A minibinder series against an HxlR-like helix-turn-helix protein

The surface covered by this binder ran from a group of helices across several strands to a proline-bearing loop, and it mixed aromatic and aliphatic side chains with charged ones. It belonged to an HxlR-like helix-turn-helix family protein from Bacilli.

Here is the target: METCKMQPLKKSICPARRVLNLLKGKFTLEILSEIINGNIHYGSLLRSVEGINPRILAQRLHDFEQEGILSRKVLPTSPPQVEYKMTKKGIALRSIVEEMKKWEQTYRN

And here is the starting design, a helical minibinder of 88 residues: SPEEDEKYVEDLGMYLIYLVYEEKDREEFKKKVLEILEMLKELLRKAPKNKFVKNDTRRILKLIYDNFKDDEEVVKEIKKVLEIIEAN

Here is the predicted structure of the unmutated complex.
Amino acid sequence: METCKMQPLKKSICPARRVLNLLKGKFTLEILSEIINGNIHYGSLLRSVEGINPRILAQRLHDFEQEGILSRKVLPTSPPQVEYKMTKKGIALRSIVEEMKKWEQTYRN
Amino acid sequence: SPEEDEKYVEDLGMYLIYLVYEEKDREEFKKKVLEILEMLKELLRKAPKNKFVKNDTRRILKLIYDNFKDDEEVVKEIKKVLEIIEAN
Repeated sequence: METCKMQPLKKSICPARRVLNLLKGKFTLEILSEIINGNIHYGSLLRSVEGINPRILAQRLHDFEQEGILSRKVLPTSPPQVEYKMTKKGIALRSIVEEMKKWEQTYRN
Repeated sequence: SPEEDEKYVEDLGMYLIYLVYEEKDREEFKKKVLEILEMLKELLRKAPKNKFVKNDTRRILKLIYDNFKDDEEVVKEIKKVLEIIEAN
């Protein structure tokens, strides 16, 4: 195994990098904040986040599901009704977002 | 009631997001999108002055267009929905 020298380089990568990459997308924090506060409906999210468009919203909801932050429930109606809910992982992220808001409020002005 | 109509258009929006990612059969996806467009026409005729329904419909139409802009039949039906919005 010749990768010993490369292991220290990998270990220098902050474990939080994945979370940062998730949060850096345009409108991601705004959408997440609304979802954390219970606003999980397509139309209301589009109205609540200034400047967002339907494509970005759809992509962010998909990303949150893929990351396990939201779960999706499909009700067998006609048409099917689709609900998103916060997972335990998503609820745990709430405190991180609230601390980010607190930090900004403390040091902004 | 206005609240029921506003919930209906929101439910259609969430259903469309589901279709974008989960309906892998392109022909079935198109069929369901055309059905959504018919449901929107009916809702707009029922609630022609409801600003929330009109605005949410415009947002749904934009997402449909992003997925079907090269499909002349779907684009034609989008234009018919827009005509109903502008007529009222």

All structures were computed, and every effect on binding was judged from a modelled interface rather than measured. Each candidate was made from the current lead, meaning the best design so far, and compared with it.

Engineered into the starting design, Y18F was predicted to preserve binding. The binder's Tyr18, in helix 1, lay against the target's Arg72, Val74 and Val82, and phenylalanine did the same. That suggested the hydroxyl added little to what the ring already supplied. The starting design remained the current lead.

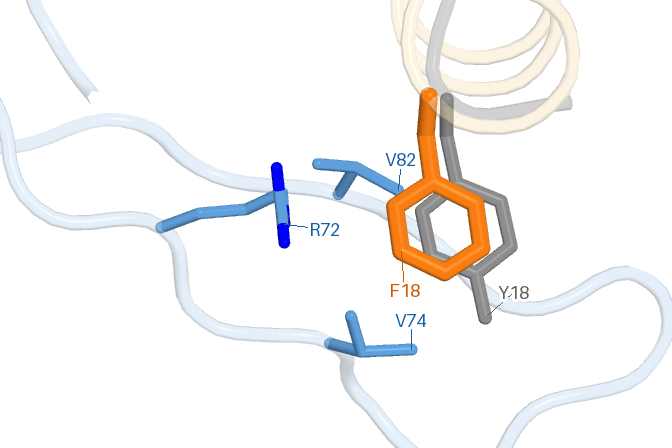
Y18F is shown beside the target's Arg72, Val74 and Val82, with the old side chain in gray, the new one in orange and target residues in blue. In every panel, a dashed line is a polar contact in that particular model; some don't hold up in repeat predictions, and the text doesn't count them.

The pair M14D and Y21R was computed to be unfavorable. In helix 1, the binder's Met14 had nestled among the target's His41, Tyr42 and Tyr84, while its Tyr21 had covered the target's Ala58 and His62. The candidate could not be placed reliably on the target, and it was dropped. Burying an aspartate among those rings would plausibly be costly, but the arginine could have contributed too.

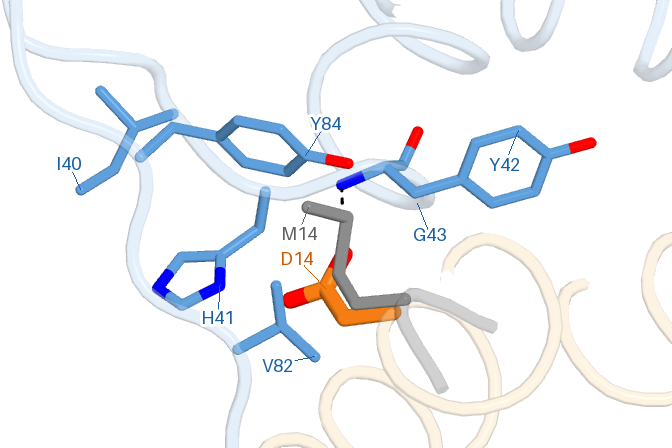
M14D is shown with target residues including His41, Tyr42 and Tyr84.

According to the prediction, Y21Q made the binder no better or worse at holding the target. Where tyrosine had rested on the target's Ala58 and His62, glutamine kept the histidine contact and formed hydrogen bonds to the target's Ala58 backbone and Arg72. The binder's Ile60 also reached the target's Tyr42. The new contacts may have offset the lost ring, and the current lead stayed.

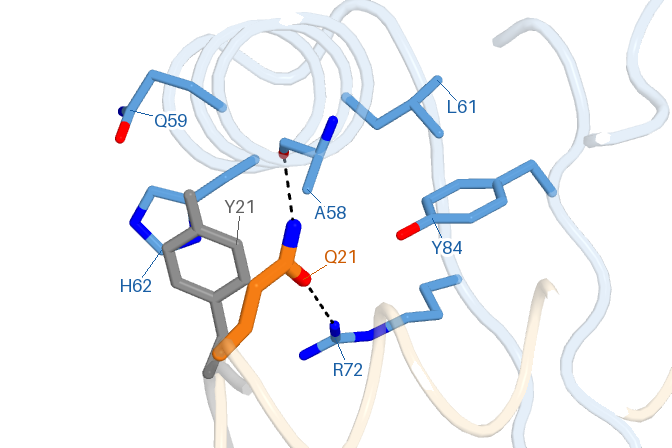
Y21Q is shown near the target's Ala58, His62 and Arg72.

The likely effect of Y21V with D56E was that modelled binding got neither stronger nor weaker. Valine still touched the target's Ala58 and His62, and in helix 3 glutamate took over the aspartate's salt bridge to the target's Arg47. Some other contacts came and went, but both mutated positions kept their roles, which may explain the tie. Neither mutation was carried forward.

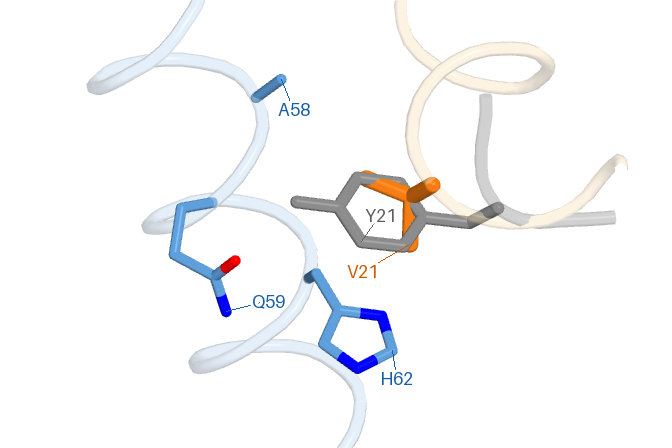
Y21V is shown beside the target's Ala58, Gln59 and His62.

Built into the current lead, E10Y and Y21Q were predicted to loosen binding. The binder's Glu10 had formed a salt bridge with the target's Arg47, something tyrosine cannot do, and this candidate had no dependable bound position. Because Y21Q alone had been neutral, suspicion fell on the lost charge or added bulk at position 10. The pair was set aside.

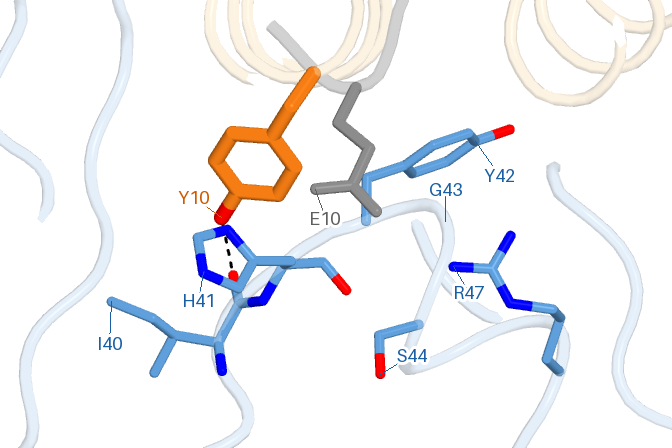
E10Y is shown with target residues including Tyr42, Gly43 and Arg47.

For E10H with I17E, the computed verdict was unfavorable. These mutations removed the acid that had paired with the target's Arg47 and put a charge where the binder's Ile17 had sat against the target's Tyr42 and Ala58. Either could have hurt, and the modelled complex was too uncertain to show new contacts. The current lead was unchanged.

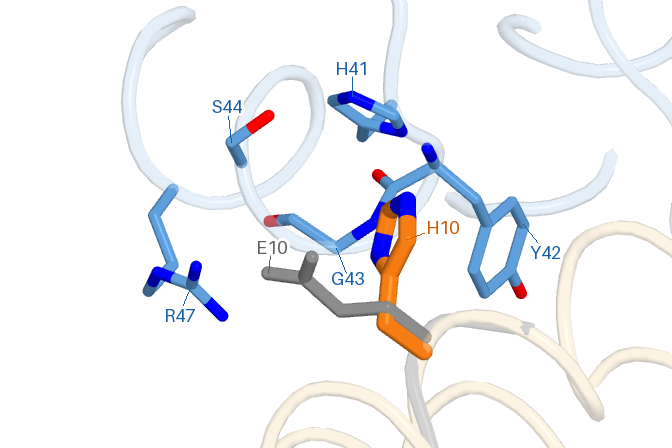
E10H is shown near the target's Tyr42, Gly43 and Arg47, with the variant laid onto the earlier design's pose.

According to the prediction, E10D and R59W made the binder far better at holding the target. The binder's Arg59, in helix 3, had lain against the target's Leu46 and Arg47, bringing like charges together. Tryptophan kept the backbone hydrogen bond to the target's Tyr42 and spread over that residue, Leu46 and Pro54. The binder's Asp10 traded the old salt bridge for a hydrogen bond to the backbone of the target's Gly43, and the binder's Ile60 joined the packing on Tyr42. Replacing a repelled charge with a broad nonpolar ring was an appealing explanation, although the two mutations were not separated. Both were carried forward in the new current lead.

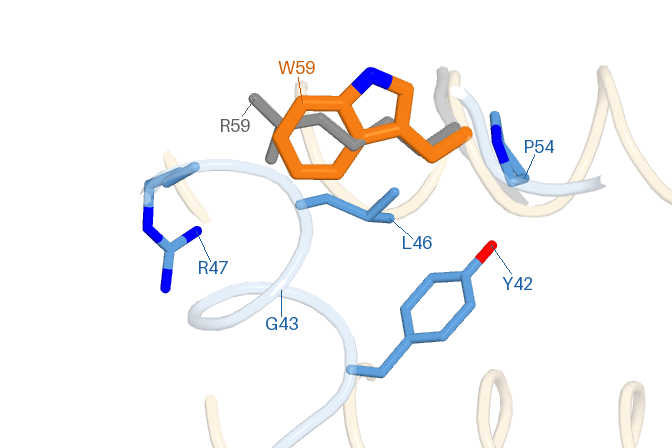
R59W is shown among the target's Tyr42, Leu46, Arg47 and Pro54.

The expected effect of Y15L was that binding got neither stronger nor weaker. The binder's Tyr15 had touched both Pro79 and Pro80 in the target's loop, whereas leucine reached only Pro80. A smaller hydrophobic side chain apparently sufficed there, but it offered no gain, so tyrosine stayed.

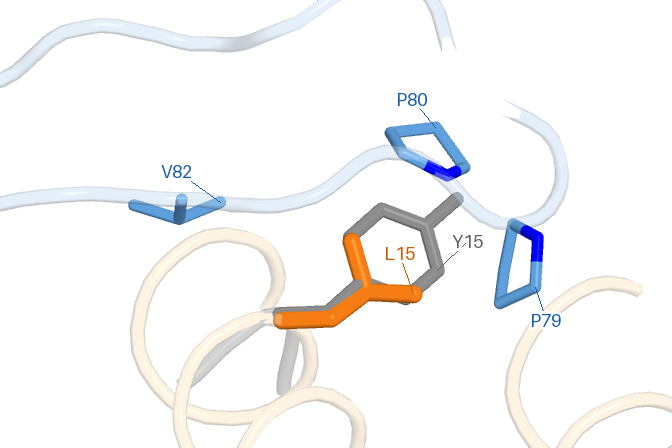
Y15L is shown beside the target's Pro79, Pro80 and Val82.

Introduced into the current lead, I17F and E22R loosened predicted binding. Phenylalanine added the target's Pro54, Leu57 and Leu61 to the isoleucine's contacts. The binder's Glu22 had paired with the target's Arg72 while lying near its Glu65. Arginine reversed that arrangement, pairing with Glu65 and hydrogen bonding to the target's Gln66, but sitting close to Arg72. One repulsion had thus been exchanged for another, and this candidate alone could not assign the loss. Neither mutation was kept.

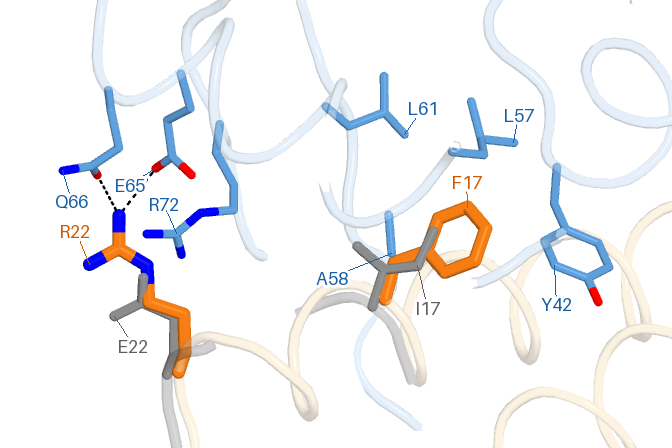
I17F and E22R are shown with target residues including Tyr42, Leu57, Glu65 and Arg72.

On its own, I17F was computed to be unfavorable. The ring again reached beyond the target's Tyr42 and Ala58 to Pro54, Leu57 and Leu61, while the binder's Met14 again lost touch with the target's His41. The larger side chain may have disturbed the fit of its neighbors, so touching more of the target was no guarantee of a better design. Isoleucine stayed.

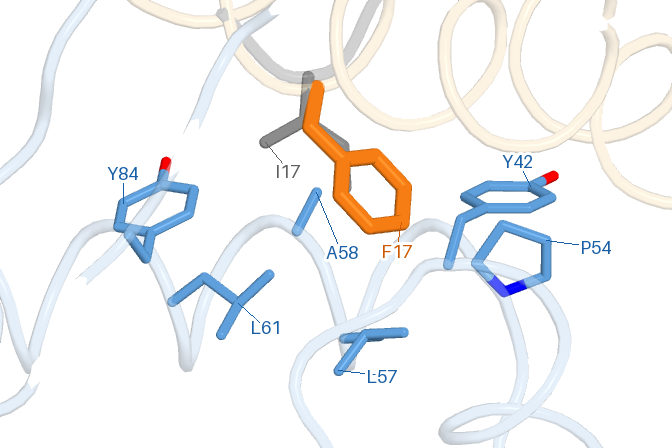
I17F is shown among the target's Tyr42, Pro54, Leu57, Ala58 and Leu61.

According to the prediction, Y21Q with L63N made the binder far worse at holding the target. Glutamine made the same contacts as before, replacing a tyrosine that by now also engaged the target's Gln59. Asparagine touched the target's Pro54 as leucine had, but the binder's Trp59 lost its backbone hydrogen bond to the target's Tyr42. A polar amide was plausibly a poor partner for the proline ring. Still, Y21Q had been neutral only in the starting design, so L63N could not take all the blame. Both were dropped.

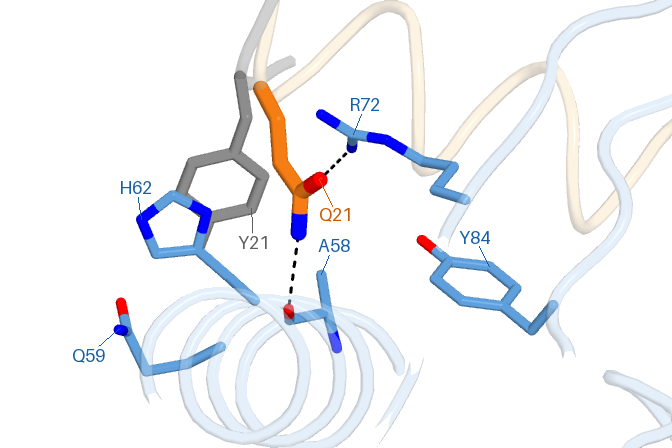
Y21Q is shown near the target's Ala58, Gln59, His62 and Arg72.

The likely effect of W59I with L63F was weaker binding in the model. Isoleucine still met the target's Tyr42 and Leu46, but gave up the target's Pro54 and the backbone hydrogen bond. Phenylalanine took the leucine's place against that proline. The loss of the tryptophan's broad face was a reasonable suspect, though not isolated here, and the current lead stood.

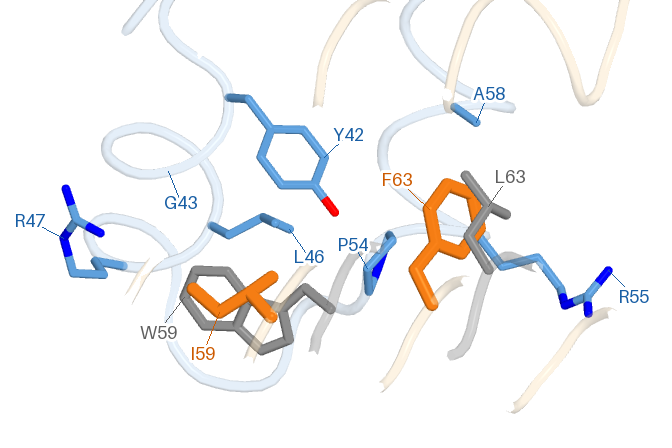
W59I and L63F are shown with target residues including Tyr42, Leu46 and Pro54.

Engineered into the current lead, W59V was predicted to loosen binding greatly. Valine touched the target's Tyr42, Leu46 and Pro54, just as tryptophan had, but the backbone hydrogen bond disappeared and the binder's Ile60 came away from Tyr42. This single mutation showed how much position 59 mattered, probably because a small branched side chain could not fill the space of an indole. Tryptophan was retained.

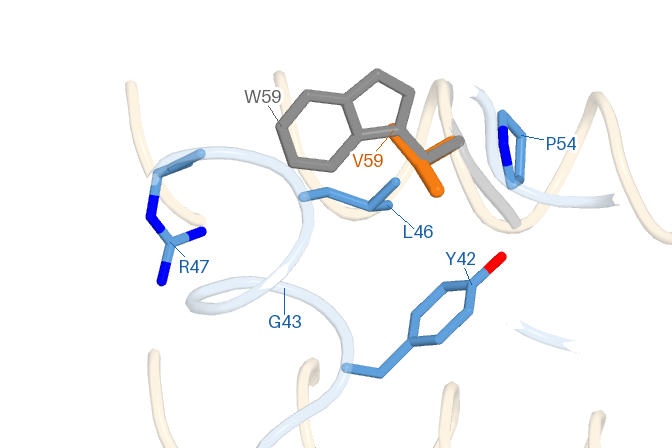
W59V is shown among the target's Tyr42, Leu46 and Pro54.

The computed effect of N55E on binding was favorable. The binder's Asn55, in helix 3, had made no lasting contact with the target. The longer, negatively charged glutamate lay along the target's Arg47 and formed a salt bridge with it, which probably accounted for the gain. This candidate became the current lead.

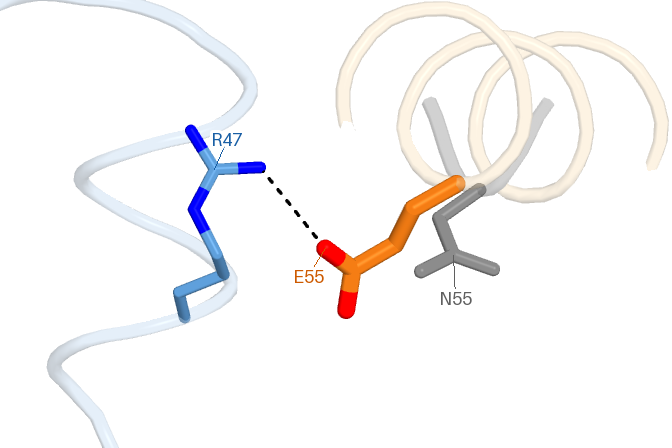
N55E is shown beside the target's Arg47.

According to the prediction, I17H and E55G made the binder far worse at holding the target. Glycine erased the salt bridge to the target's Arg47 and may also have destabilized the helix. Histidine kept the isoleucine's contacts with the target's Tyr42 and Ala58 and added Leu57, but brought a polar ring into largely nonpolar surroundings. Both changes could have contributed, and neither was kept.

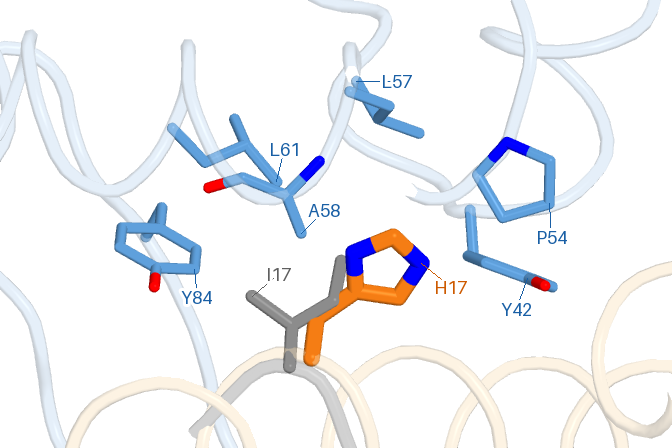
I17H is shown with target residues including Tyr42, Leu57 and Ala58.

The expected effect of K62E was that binding got stronger. Lysine and glutamate at this helix 3 position both touched the target's Pro54, so the contacts did not explain the result. One possibility was that an acid better suited a target face carrying Arg47 and Arg55. The mutation was carried forward into the current lead.

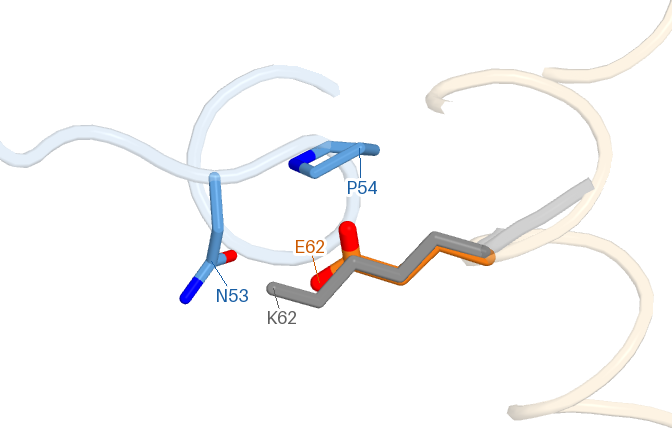
K62E is shown beside the target's Asn53 and Pro54.

Placed in the current lead, D66E was predicted to preserve binding. The binder's Asp66, further along helix 3, had rested against the target's Arg55, whereas glutamate only grazed it. The charge was unchanged, and close packing there seemed to matter little. Aspartate stayed.

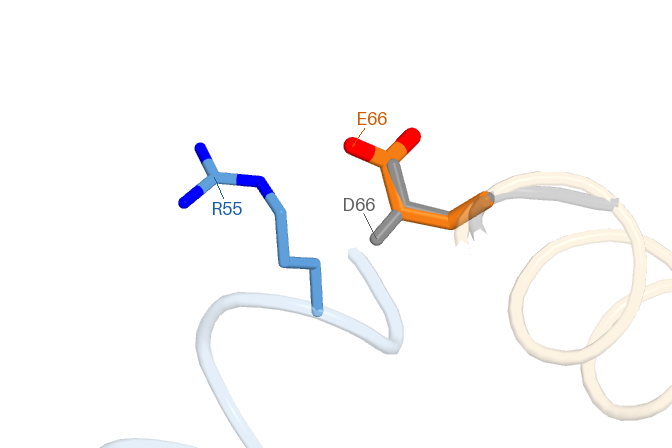
D66E is shown beside the target's Arg55.

Together, M39W and E62G were computed to be unfavorable. In helix 2, tryptophan extended the methionine's contact with the target's Pro79 to Pro80, but the binder's Tyr15 lost its own hold on Pro79. Glycine gave up both the negative charge and the contact with the target's Pro54. Crowding at the loop or the loss of the glutamate could each have been responsible, and the pair was set aside.

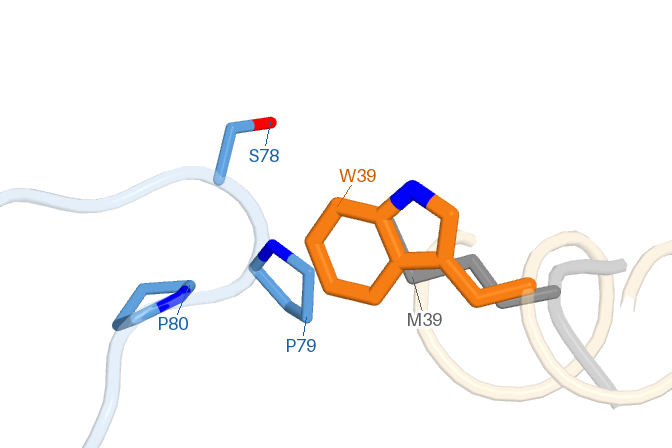
M39W is shown beside the target's Ser78, Pro79 and Pro80.

The best design of the series therefore carried E10D, N55E, R59W and K62E. It ranked far above the start in predicted binding, and its interface was modelled with confidence.

Here is its sequence: SPEEDEKYVDDLGMYLIYLVYEEKDREEFKKKVLEILEMLKELLRKAPKNKFVKEDTRWILELIYDNFKDDEEVVKEIKKVLEIIEAN

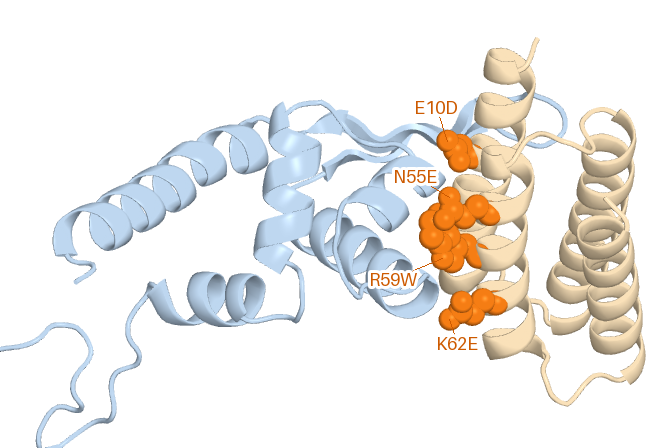
The whole final complex is shown with the target in pale blue, the binder in pale orange and the side chains that differ from the start as orange spheres.

So what did this target want from a binder? The predictions favored a nonpolar center around the target's Tyr42 and Pro54. The clearest evidence was for tryptophan at binder position 59 and isoleucine at 17, while support for the binder's Met14 and Leu63 came only from paired mutations. Around that center they favored acids on the binder: Glu55 and an acid at 56 facing the target's Arg47, Glu62 beside the target's Pro54 and, less certainly, Asp10. Binder positions 15, 18, 21 and 66 each tolerated some substitution without gain.

The predictions argued against shrinking the binder's Trp59 or enlarging its Ile17 to an aromatic ring. With the caution owed to paired mutations, they also argued against polar or charged side chains at binder positions 14, 17 and 63, rings at 10, and glycine in place of the glutamates at 55 and 62.